A helix lined with glutamate and aspartate is an awkward surface to bind. Its charged groups are comfortable in water, and a binder that covers them has to replace the interactions they give up. This site on HscB, an Fe-S protein assembly co-chaperone from a Saprospiraceae bacterium, posed that problem, with an acidic stretch running into a less charged patch.

Target sequence: MINYFELFKIPVHYYVDLTALRKQFYVLSRQTHPDQNQGADAQEESSKLNEAYKTLSDPILRLKHIIELFRGQAIEENVPFEDQGFIMQMMDLHEKIQDAMLQDSSDDIETVRSEIEDYKEFQMHHMQKDLLSIDQLDKIEDPLVDKLIQYYFKLKYFNRLEKAISGDDLEL

Starting minibinder, 81 residues: MTLPELFLQAVANGATEVDAPEVRSAISRAVEAGEALILSQERTPDGKVRRYRYRGAVLVLREVDGRYFLEVERDEDLLRQ

The predicted pose of the binder on its target:
């Protein structure tokens, strides 16, 4: 598995200085830029650099990459949620979304959007110490890895809800 | 407005009414970047109070009857100790 943090010569951290990352991306891009004298290896390196930048720039993709680096393997799809409170909250929220969309009420839609944001912040706050600890540890133990996997899928679920309420729910 | 601009405005003018989507998005980006930390969410009879550590201060986002106000808690009480 390629470590994208190593390509940028930065530590495996959840919190990344995006300004510094962007500057490093431009520096590295100039060194690997294909020209008339460069072969397939230069083009492959440029493609890997672009993928790494995309991944490390997005907090959700970055978290996924961190998890996979510590596991040594890809995250399995469709991991069931273990948090019963989360499941119940999402079921309630999904019903509110359906009701708001059916009523076509802009006030109800904005109320639901704010509620989605509050639930997301609650989950972020609950994980905040764990996320900070990633940046202080050389190795992450299996219980934390499992919590991070649950959190990753919660974040993906919130993105799906945000798209649904905005009407941009394409190819979920 | 950016979060630094909103912060400076709140420091200078005290509690300032803000646009909810704008300020919520700006704070969310700061939290994702590690530039802000979530401190608390508290329900109140007429809304909610959300607190964040930001630039060495406590940023307070107060929701009152659907209106949002941003303020910065001062260190005055610490100086009086």
């Amino acid at each position: 598995m390629i470590n994208y943090f190593e390509l940028f010569k930065i530590p495996v951290h959840y919190y990344v200085d995006l300004t510094a990352l962007r500057k490093q991306f431009y520096v590295l891009s100039r060194q690997t830029h294909p020209d008339q004298n460069q072969g397939a290896d230069a083009q492959e390196e440029s493609s890997k650099l672009n993928e790494a930048y995309k991944t490390l720039s997005d907090p959700i993709l970055r978290l996924k990459h961190i998890i996979e680096l510590f596991r040594g393997q890809a995250i399995e799809e469709n991991v069931p949620f273990e948090d019963q409170g989360f499941i119940m909250q999402m079921m309630d929220l999904h019903e509110k979304i359906q009701d708001a969309m059916l009523q076509d009420s802009s006030d109800d839609i904005e109320t639901v959007r704010s509620e989605i944001e509050d639930y997301k912040e609650f989950q972020m706050h609950h994980m905040q110490k764990d996320l900070l600890s990633i940046d202080q540890l050389d190795k992450i133990e299996d219980p934390l890895v499992d919590k991070l996997i649950q959190y990753y899928f919660k974040l993906k679920y919130f993105n799906r809800l945000e798209k649904a309420i905005s009407g941009d729910d394409l190819e979920l | 407005m950016t979060l630094p601009e909103l912060f400076l405005q709140a420091v200078a003018n005290g509690a300032t009414e803000v646009d909810a989507p704008e300020v919520r998005s700006a704070i969310s980006r700061a939290v994702e970047a590690g530039e802000a930390l979530i401190l608390s969410q508290e329900r109140t009879p007429d809304g909610k109070v959300r607190r964040y550590r930001y630039r060495g201060a406590v940023l307070v986002l107060r929701e009152v009857d659907g209106r949002y106000f941003l303020e910065v808690e001062r260190d005055e009480d610490l100086l009086r100790q």

All structures and binding effects described here were predicted by computer, not measured in a lab.

At the start, the binder's second helix set R24 against the target's S114, E117 and D118, V31 against its M124, and E32 against its P59. On the binder's first strand, L37, I38 and Q41 lay along the target stretch from E121 to Q128. From the second strand, K48 and R50 paired with the target's D118, and Y52 met its E121. Each step applied substitutions to the current lead, the best design up to that point.

## Step 1: I38→F and R50→I

The predicted effect of I38→F with R50→I was negative. I38 had nestled among the target's E121, M124 and H125. Phenylalanine kept only the H125 contact and the backbone hydrogen bond to target Q128, while isoleucine at 50 gave up the salt bridge to target D118. The binder's Y52 also switched from E121 to H125. The starting design remained the current lead.

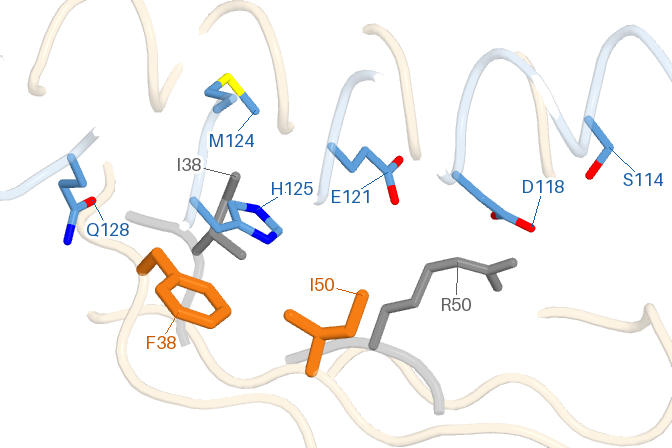
I38→F and R50→I near target D118, E121, M124, H125 and Q128, with old side chains in gray, new ones in orange and target residues in blue. Throughout, dashed lines are the polar contacts of just the one model drawn; the text follows the consensus of the predictions, so the two can differ.

## Step 2: R24→I and V31→M

Two substitutions in the second helix, R24→I and V31→M, had a strongly negative predicted effect. The variant could not be placed reliably on the target. Isoleucine cannot reproduce arginine's hydrogen bond to target S114 or its salt bridge to D118, a plausible cause, though the longer side chain at 31 may have contributed.

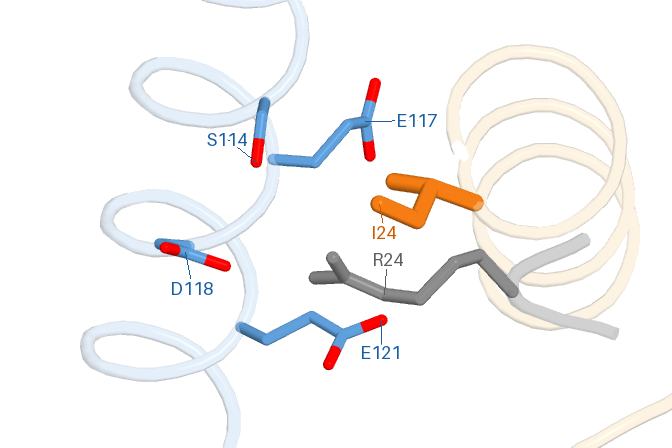
R24→I beside target S114, E117, D118 and E121.

## Step 3: R50→Q and Y52→N

For R50→Q and Y52→N, both on the second strand, the prediction was sharply negative, and no dependable binding arrangement emerged. Glutamine lacks the charge that complemented the target's D118, and asparagine is much shorter than the tyrosine that reached its E121. Polarity alone was apparently not enough.

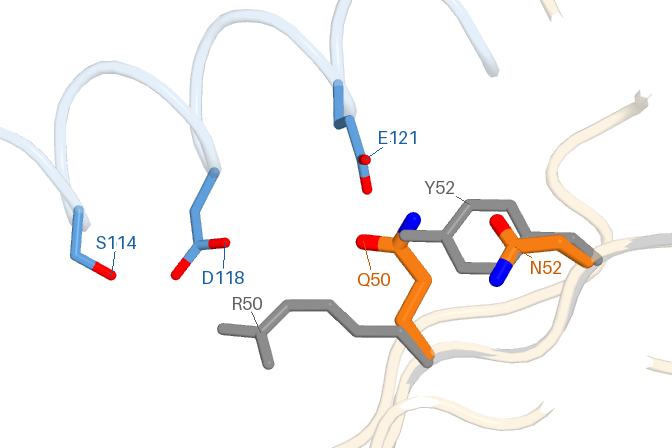
R50→Q and Y52→N, overlaid on the earlier design's pose, with target S114, D118 and E121.

## Step 4: G34→I and K48→N

Combining G34→I with K48→N gave a large negative predicted effect and left the binder's position uncertain. G34, in a loop, had only grazed the target's Y15, but glycine allows backbone shapes that isoleucine resists. Either loop strain or the loss of lysine's charge beside target D118 could explain the result.

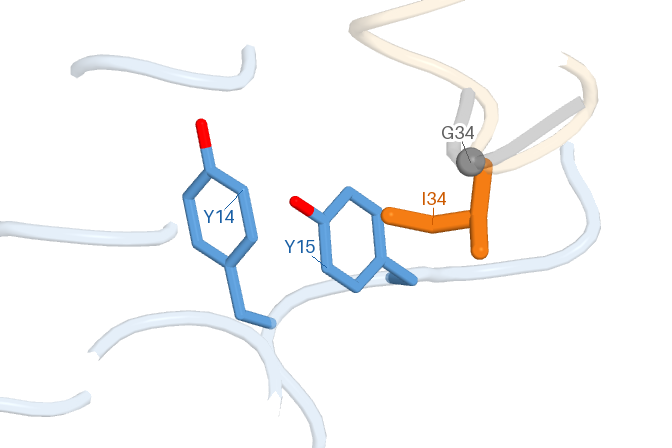
G34→I, overlaid on the earlier design's pose, near target Y14 and Y15.

## Step 5: L37→F and Q41→K

On the first strand, L37→F and Q41→K came out negative in the prediction. Phenylalanine retained leucine's contact with target Q128 and reached L132, and the binder's R50 gained a salt bridge to target E121. However, lysine lost glutamine's hydrogen bond and packing with E121, and the binder's R24 lost its hydrogen bond to target S114. The gains seemingly did not cover the losses.

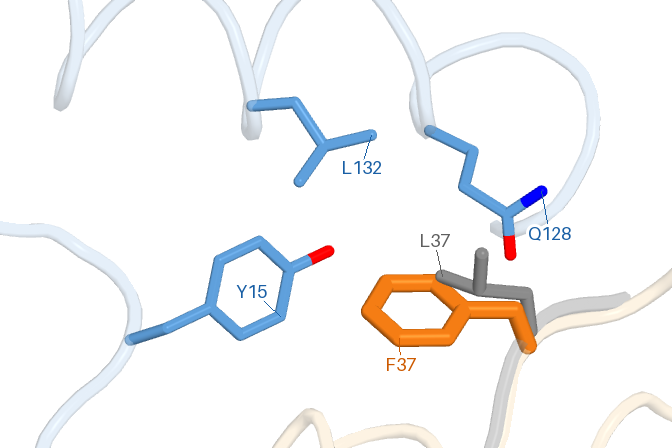
L37→F with target Y15, Q128 and L132.

## Step 6: A33→E and Q41→E

The predicted effect was negative for A33→E with Q41→E. In the second helix, A33 had brushed the target's Y15, and its replacement rested against target L18. E41 held no lasting contact, perhaps because target E121, formerly a hydrogen-bond partner, now repelled it. The binder's R24 again lost its bond to target S114.

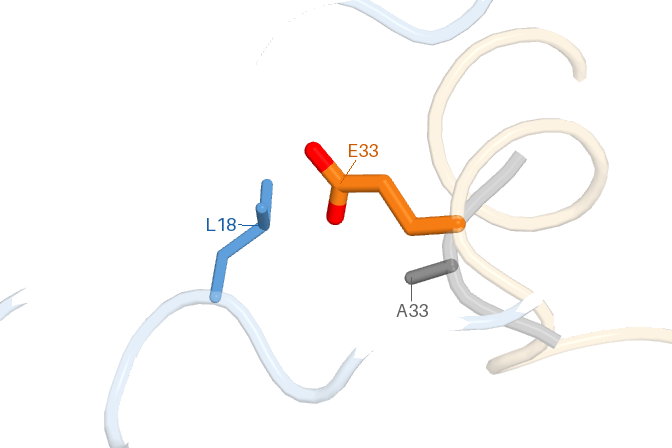
A33→E beside target L18.

## Step 7: R24→E and R50→K

R24→E and R50→K together were strongly negative for predicted binding, with no trustworthy model of the complex. Lysine preserved the charge at 50, but glutamate at 24 put an acid where arginine had faced the target's E117 and D118. That reversal is the likelier cause, although it was not tested alone.

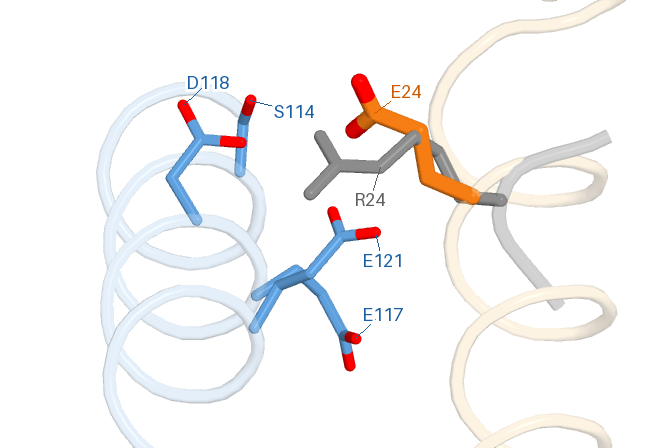
R24→E with target S114, E117, D118 and E121.

## Step 8: V31→F and R50→N

Pairing V31→F with R50→N produced a large negative predicted effect. The new ring kept valine's contact with target M124 and extended to Q128. Asparagine formed a hydrogen bond to target E121 in place of arginine's salt bridge to D118. Extra packing and a neutral hydrogen bond appear to have been a poor trade for that charge pair.

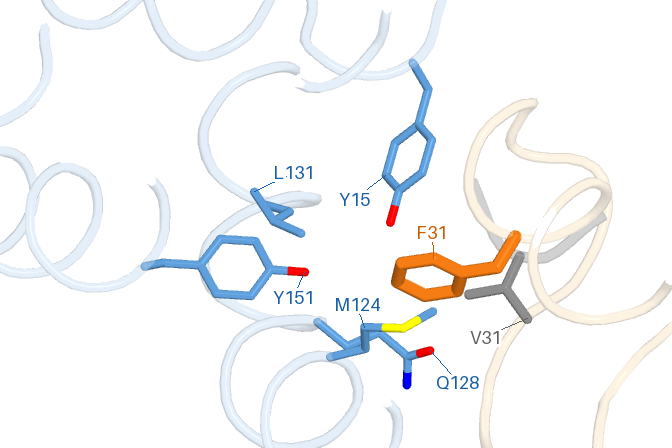
V31→F among target Y15, M124, Q128, L131 and Y151.

## Step 9: I38→L and Q41→K

With I38→L and Q41→K, the predicted effect was strongly negative, and the binder found no convincing placement. Leucine branches farther from the backbone than isoleucine and may have fitted the target's E121, M124 and H125 less well. Q41, another partner of target E121, changed at the same time, so the causes could not be separated.

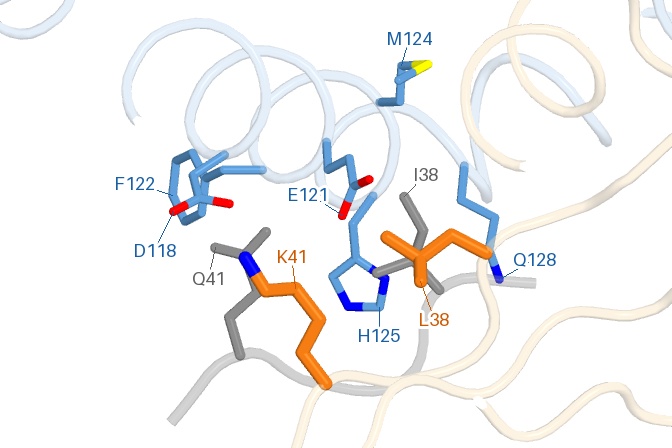
I38→L and Q41→K near target D118, E121, M124, H125 and Q128.

## Step 10: R50→Y and Y52→H

The substitutions R50→Y and Y52→H proved heavily negative in the prediction, leaving the bound geometry in doubt. Tyrosine offers the target's D118 no positive charge. Histidine can form hydrogen bonds, but its shorter reach may not have suited target E121.

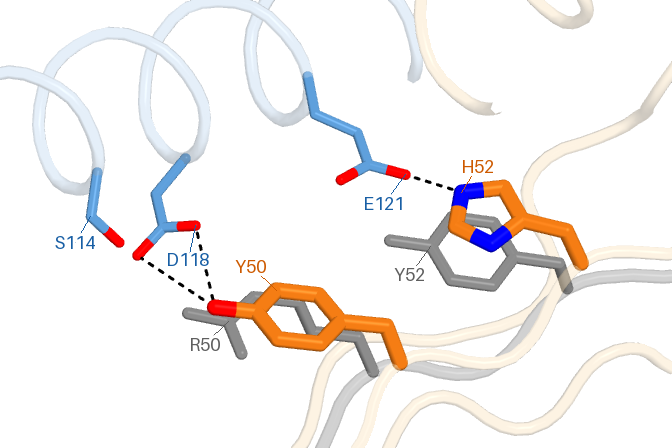
R50→Y and Y52→H with target S114, D118 and E121.

## Step 11: G34→Y and I38→N

G34→Y with I38→N had a large negative predicted effect and yielded no reliable complex. Tyrosine added bulk to the loop near the target's Y15, while asparagine put a polar amide where isoleucine had covered its M124 and H125. Either could have unsettled the fit.

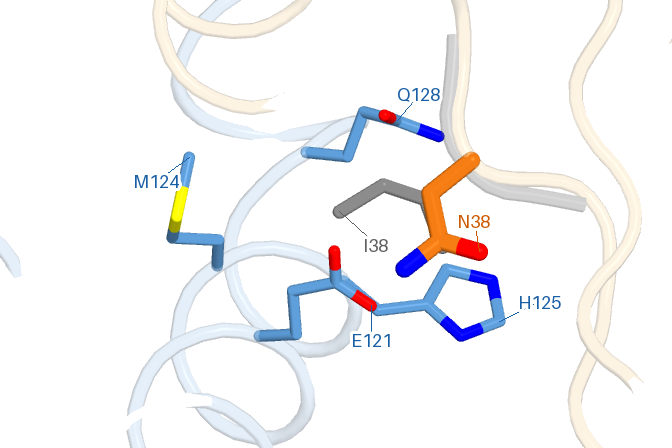
I38→N, overlaid on the earlier design's pose, with target E121, M124, H125 and Q128.

## Step 12: I38→L and R50→I

When I38→L accompanied R50→I, the predicted effect was strongly negative, and the binder's placement was unresolved. As in step 1, the arginine serving target D118 was gone. The two variants differed only at 38, so in that background leucine was tolerated less well than phenylalanine, despite its closer resemblance to isoleucine.

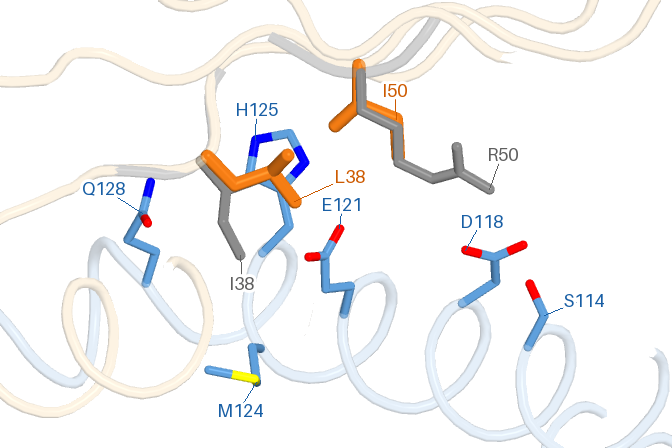
I38→L and R50→I, overlaid on the earlier design's pose, near target D118, E121, M124 and H125.

## Step 13: I38→T and Y52→H

For I38→T plus Y52→H, the computed effect was sharply negative, with no credible docking. Threonine keeps isoleucine's branching but is smaller and more polar. Both original residues had leaned on the target's E121, so shortening them together may have undermined the middle of the interface.

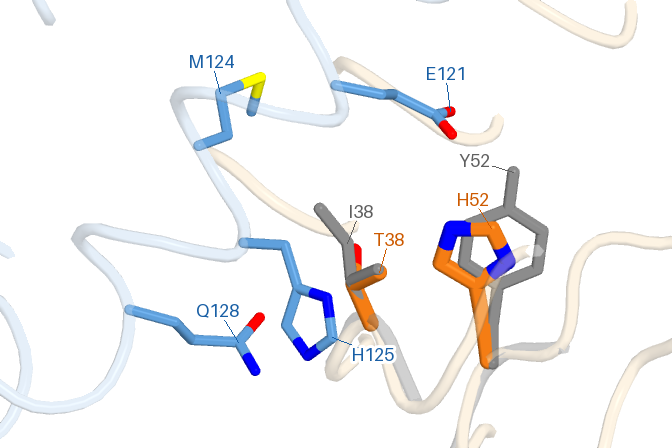
I38→T and Y52→H, overlaid on the earlier design's pose, with target E121, M124, H125 and Q128.

## Step 14: L37→T and Q41→E

Introducing L37→T and Q41→E was strongly negative for predicted binding, and the complex could not be modelled with confidence. Threonine offers less nonpolar surface to the target's Q128, and glutamate probably met repulsion near its E121. The starting design was still the current lead.

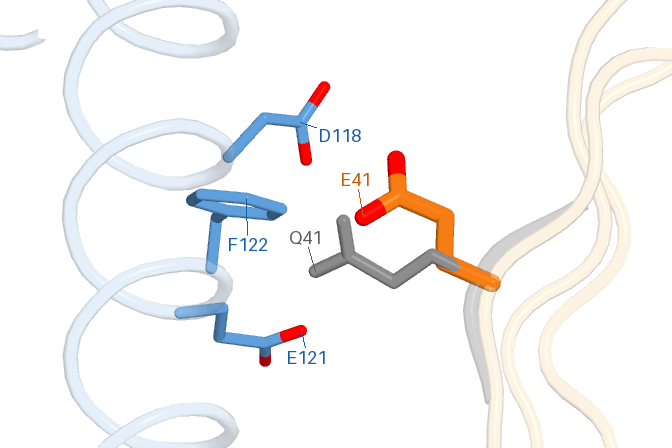
Q41→E beside target D118, E121 and F122.

## Step 15: L8→A and P21→R

The predicted effect of L8→A with P21→R was positive. Position 8, in the first helix, had no persistent target contact before or after. P21, in the second helix, had none either, but arginine there formed a salt bridge with the target's E110, despite lying close to its positively charged R113.

Reaching another acid is the most visible explanation, although removing a helical proline or shrinking residue 8 may also have mattered. Both substitutions were carried into the current lead.

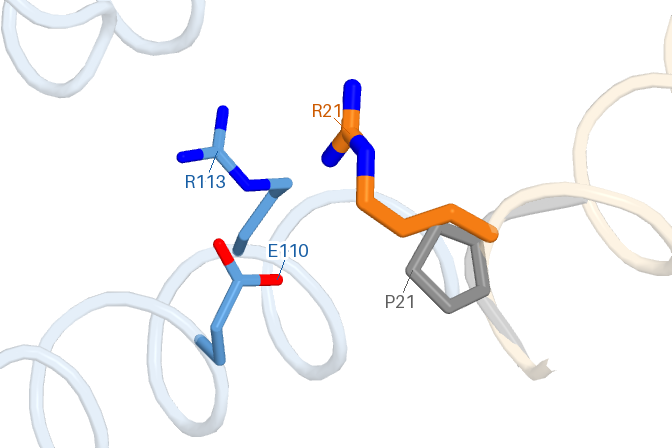
P21→R with target E110 and R113.

## Step 16: S28→R and A33→S

Adding S28→R and A33→S to the second helix had a strongly negative predicted effect. Residue 33 still only skimmed the target's Y15. Unlike the serine it replaced, R28 engaged the target, forming a salt bridge with E117 but also approaching the like charge of K120.

Meanwhile, two interactions present in the current lead disappeared: R24's salt bridge to target E117 and Q41's hydrogen bond to the backbone of target D118. The new arginine may have competed with R24 for the same acid. The variant was dropped.

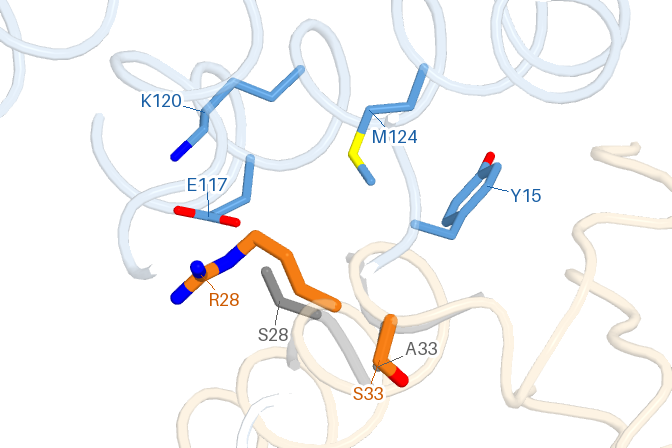
S28→R and A33→S with target Y15, E117, K120 and M124.

## Step 17: A33→S and Q41→L

Pairing A33→S with Q41→L gave a positive predicted effect. Serine, like alanine, hardly reached the target's Y15. Leucine surrendered glutamine's hydrogen bonds to target E121 and the D118 backbone, keeping only a glancing contact with D118. Elsewhere, the binder's R21 gained a salt bridge to target E117, and its Y68 lost a hydrogen bond to target S114.

These contacts do not readily explain the gain, and neither substitution was tested alone. Both joined L8→A and P21→R in the current lead.

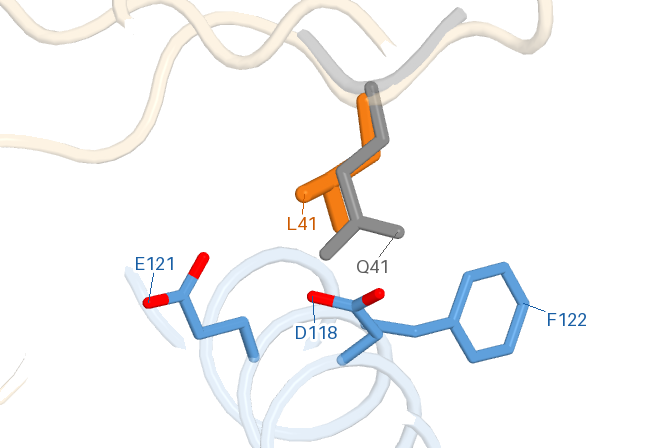
Q41→L beside target D118, E121 and F122.

## Step 18: S33→V and K48→P

With S33→V and K48→P, the predicted effect was negative. Valine made only faint contact with the target's Y15, V16 and L18. Proline removed lysine's salt bridge to target D118 and may have distorted the second strand. The binder's R24 and R50 gained salt bridges to target E121, but R21 lost its contacts with target R113 and E117, and R24 its hydrogen bond to target S114. The current lead stayed unchanged.

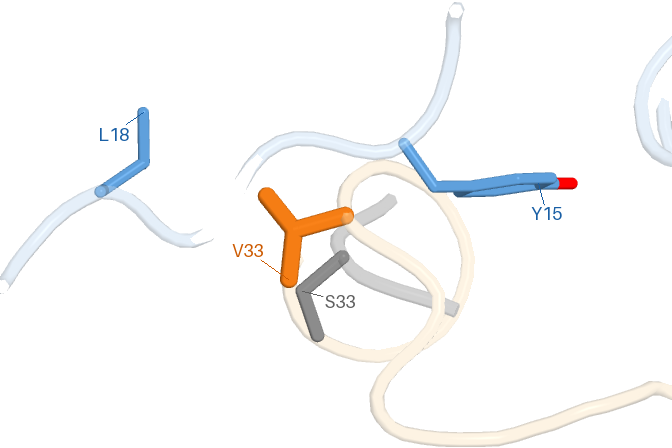
S33→V near target Y15 and L18.

## What the predictions favored

The best design came from step 17 and carried L8→A, P21→R, A33→S and Q41→L. Its predicted binding was far better than the starting design's, and its interface was modelled with confidence.

Final sequence: MTLPELFAQAVANGATEVDAREVRSAISRAVESGEALILSLERTPDGKVRRYRYRGAVLVLREVDGRYFLEVERDEDLLRQ

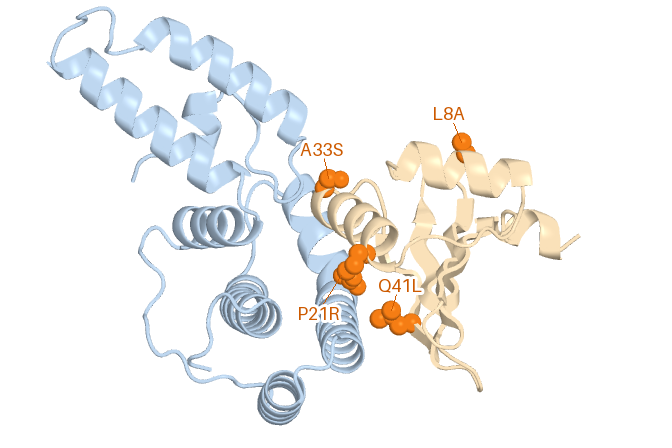
The whole final complex, with the target in pale blue, the binder in pale orange and side chains that differ from the start as orange spheres.

The predictions favored long, positively charged side chains along the target's acidic helix. The binder's R21 served target E110 and E117, R24 served S114, E117 and D118, and K48 and R50 converged on D118. Farther along, they favored shape and reach: isoleucine at binder position 38 against target E121, M124 and H125, with backbone hydrogen bonds to H125 and Q128, and tyrosine at 52 bonding to E121. The binder's L37 and E32 added packing against target Q128 and P59, respectively.

Every variant that replaced the binder's R24, G34, I38, K48, R50 or Y52 fared worse, although paired substitutions leave individual blame uncertain. Binder position 41 could do without its hydrogen bonds and accepted leucine, whereas a charge of either sign there appeared only in poorer variants. Overall, the predictions argued against trading a salt bridge to target D118 for extra bulk, placing acids opposite the acidic stretch, or adding a positive charge where the nearest acid already had a partner and a target lysine stood close by.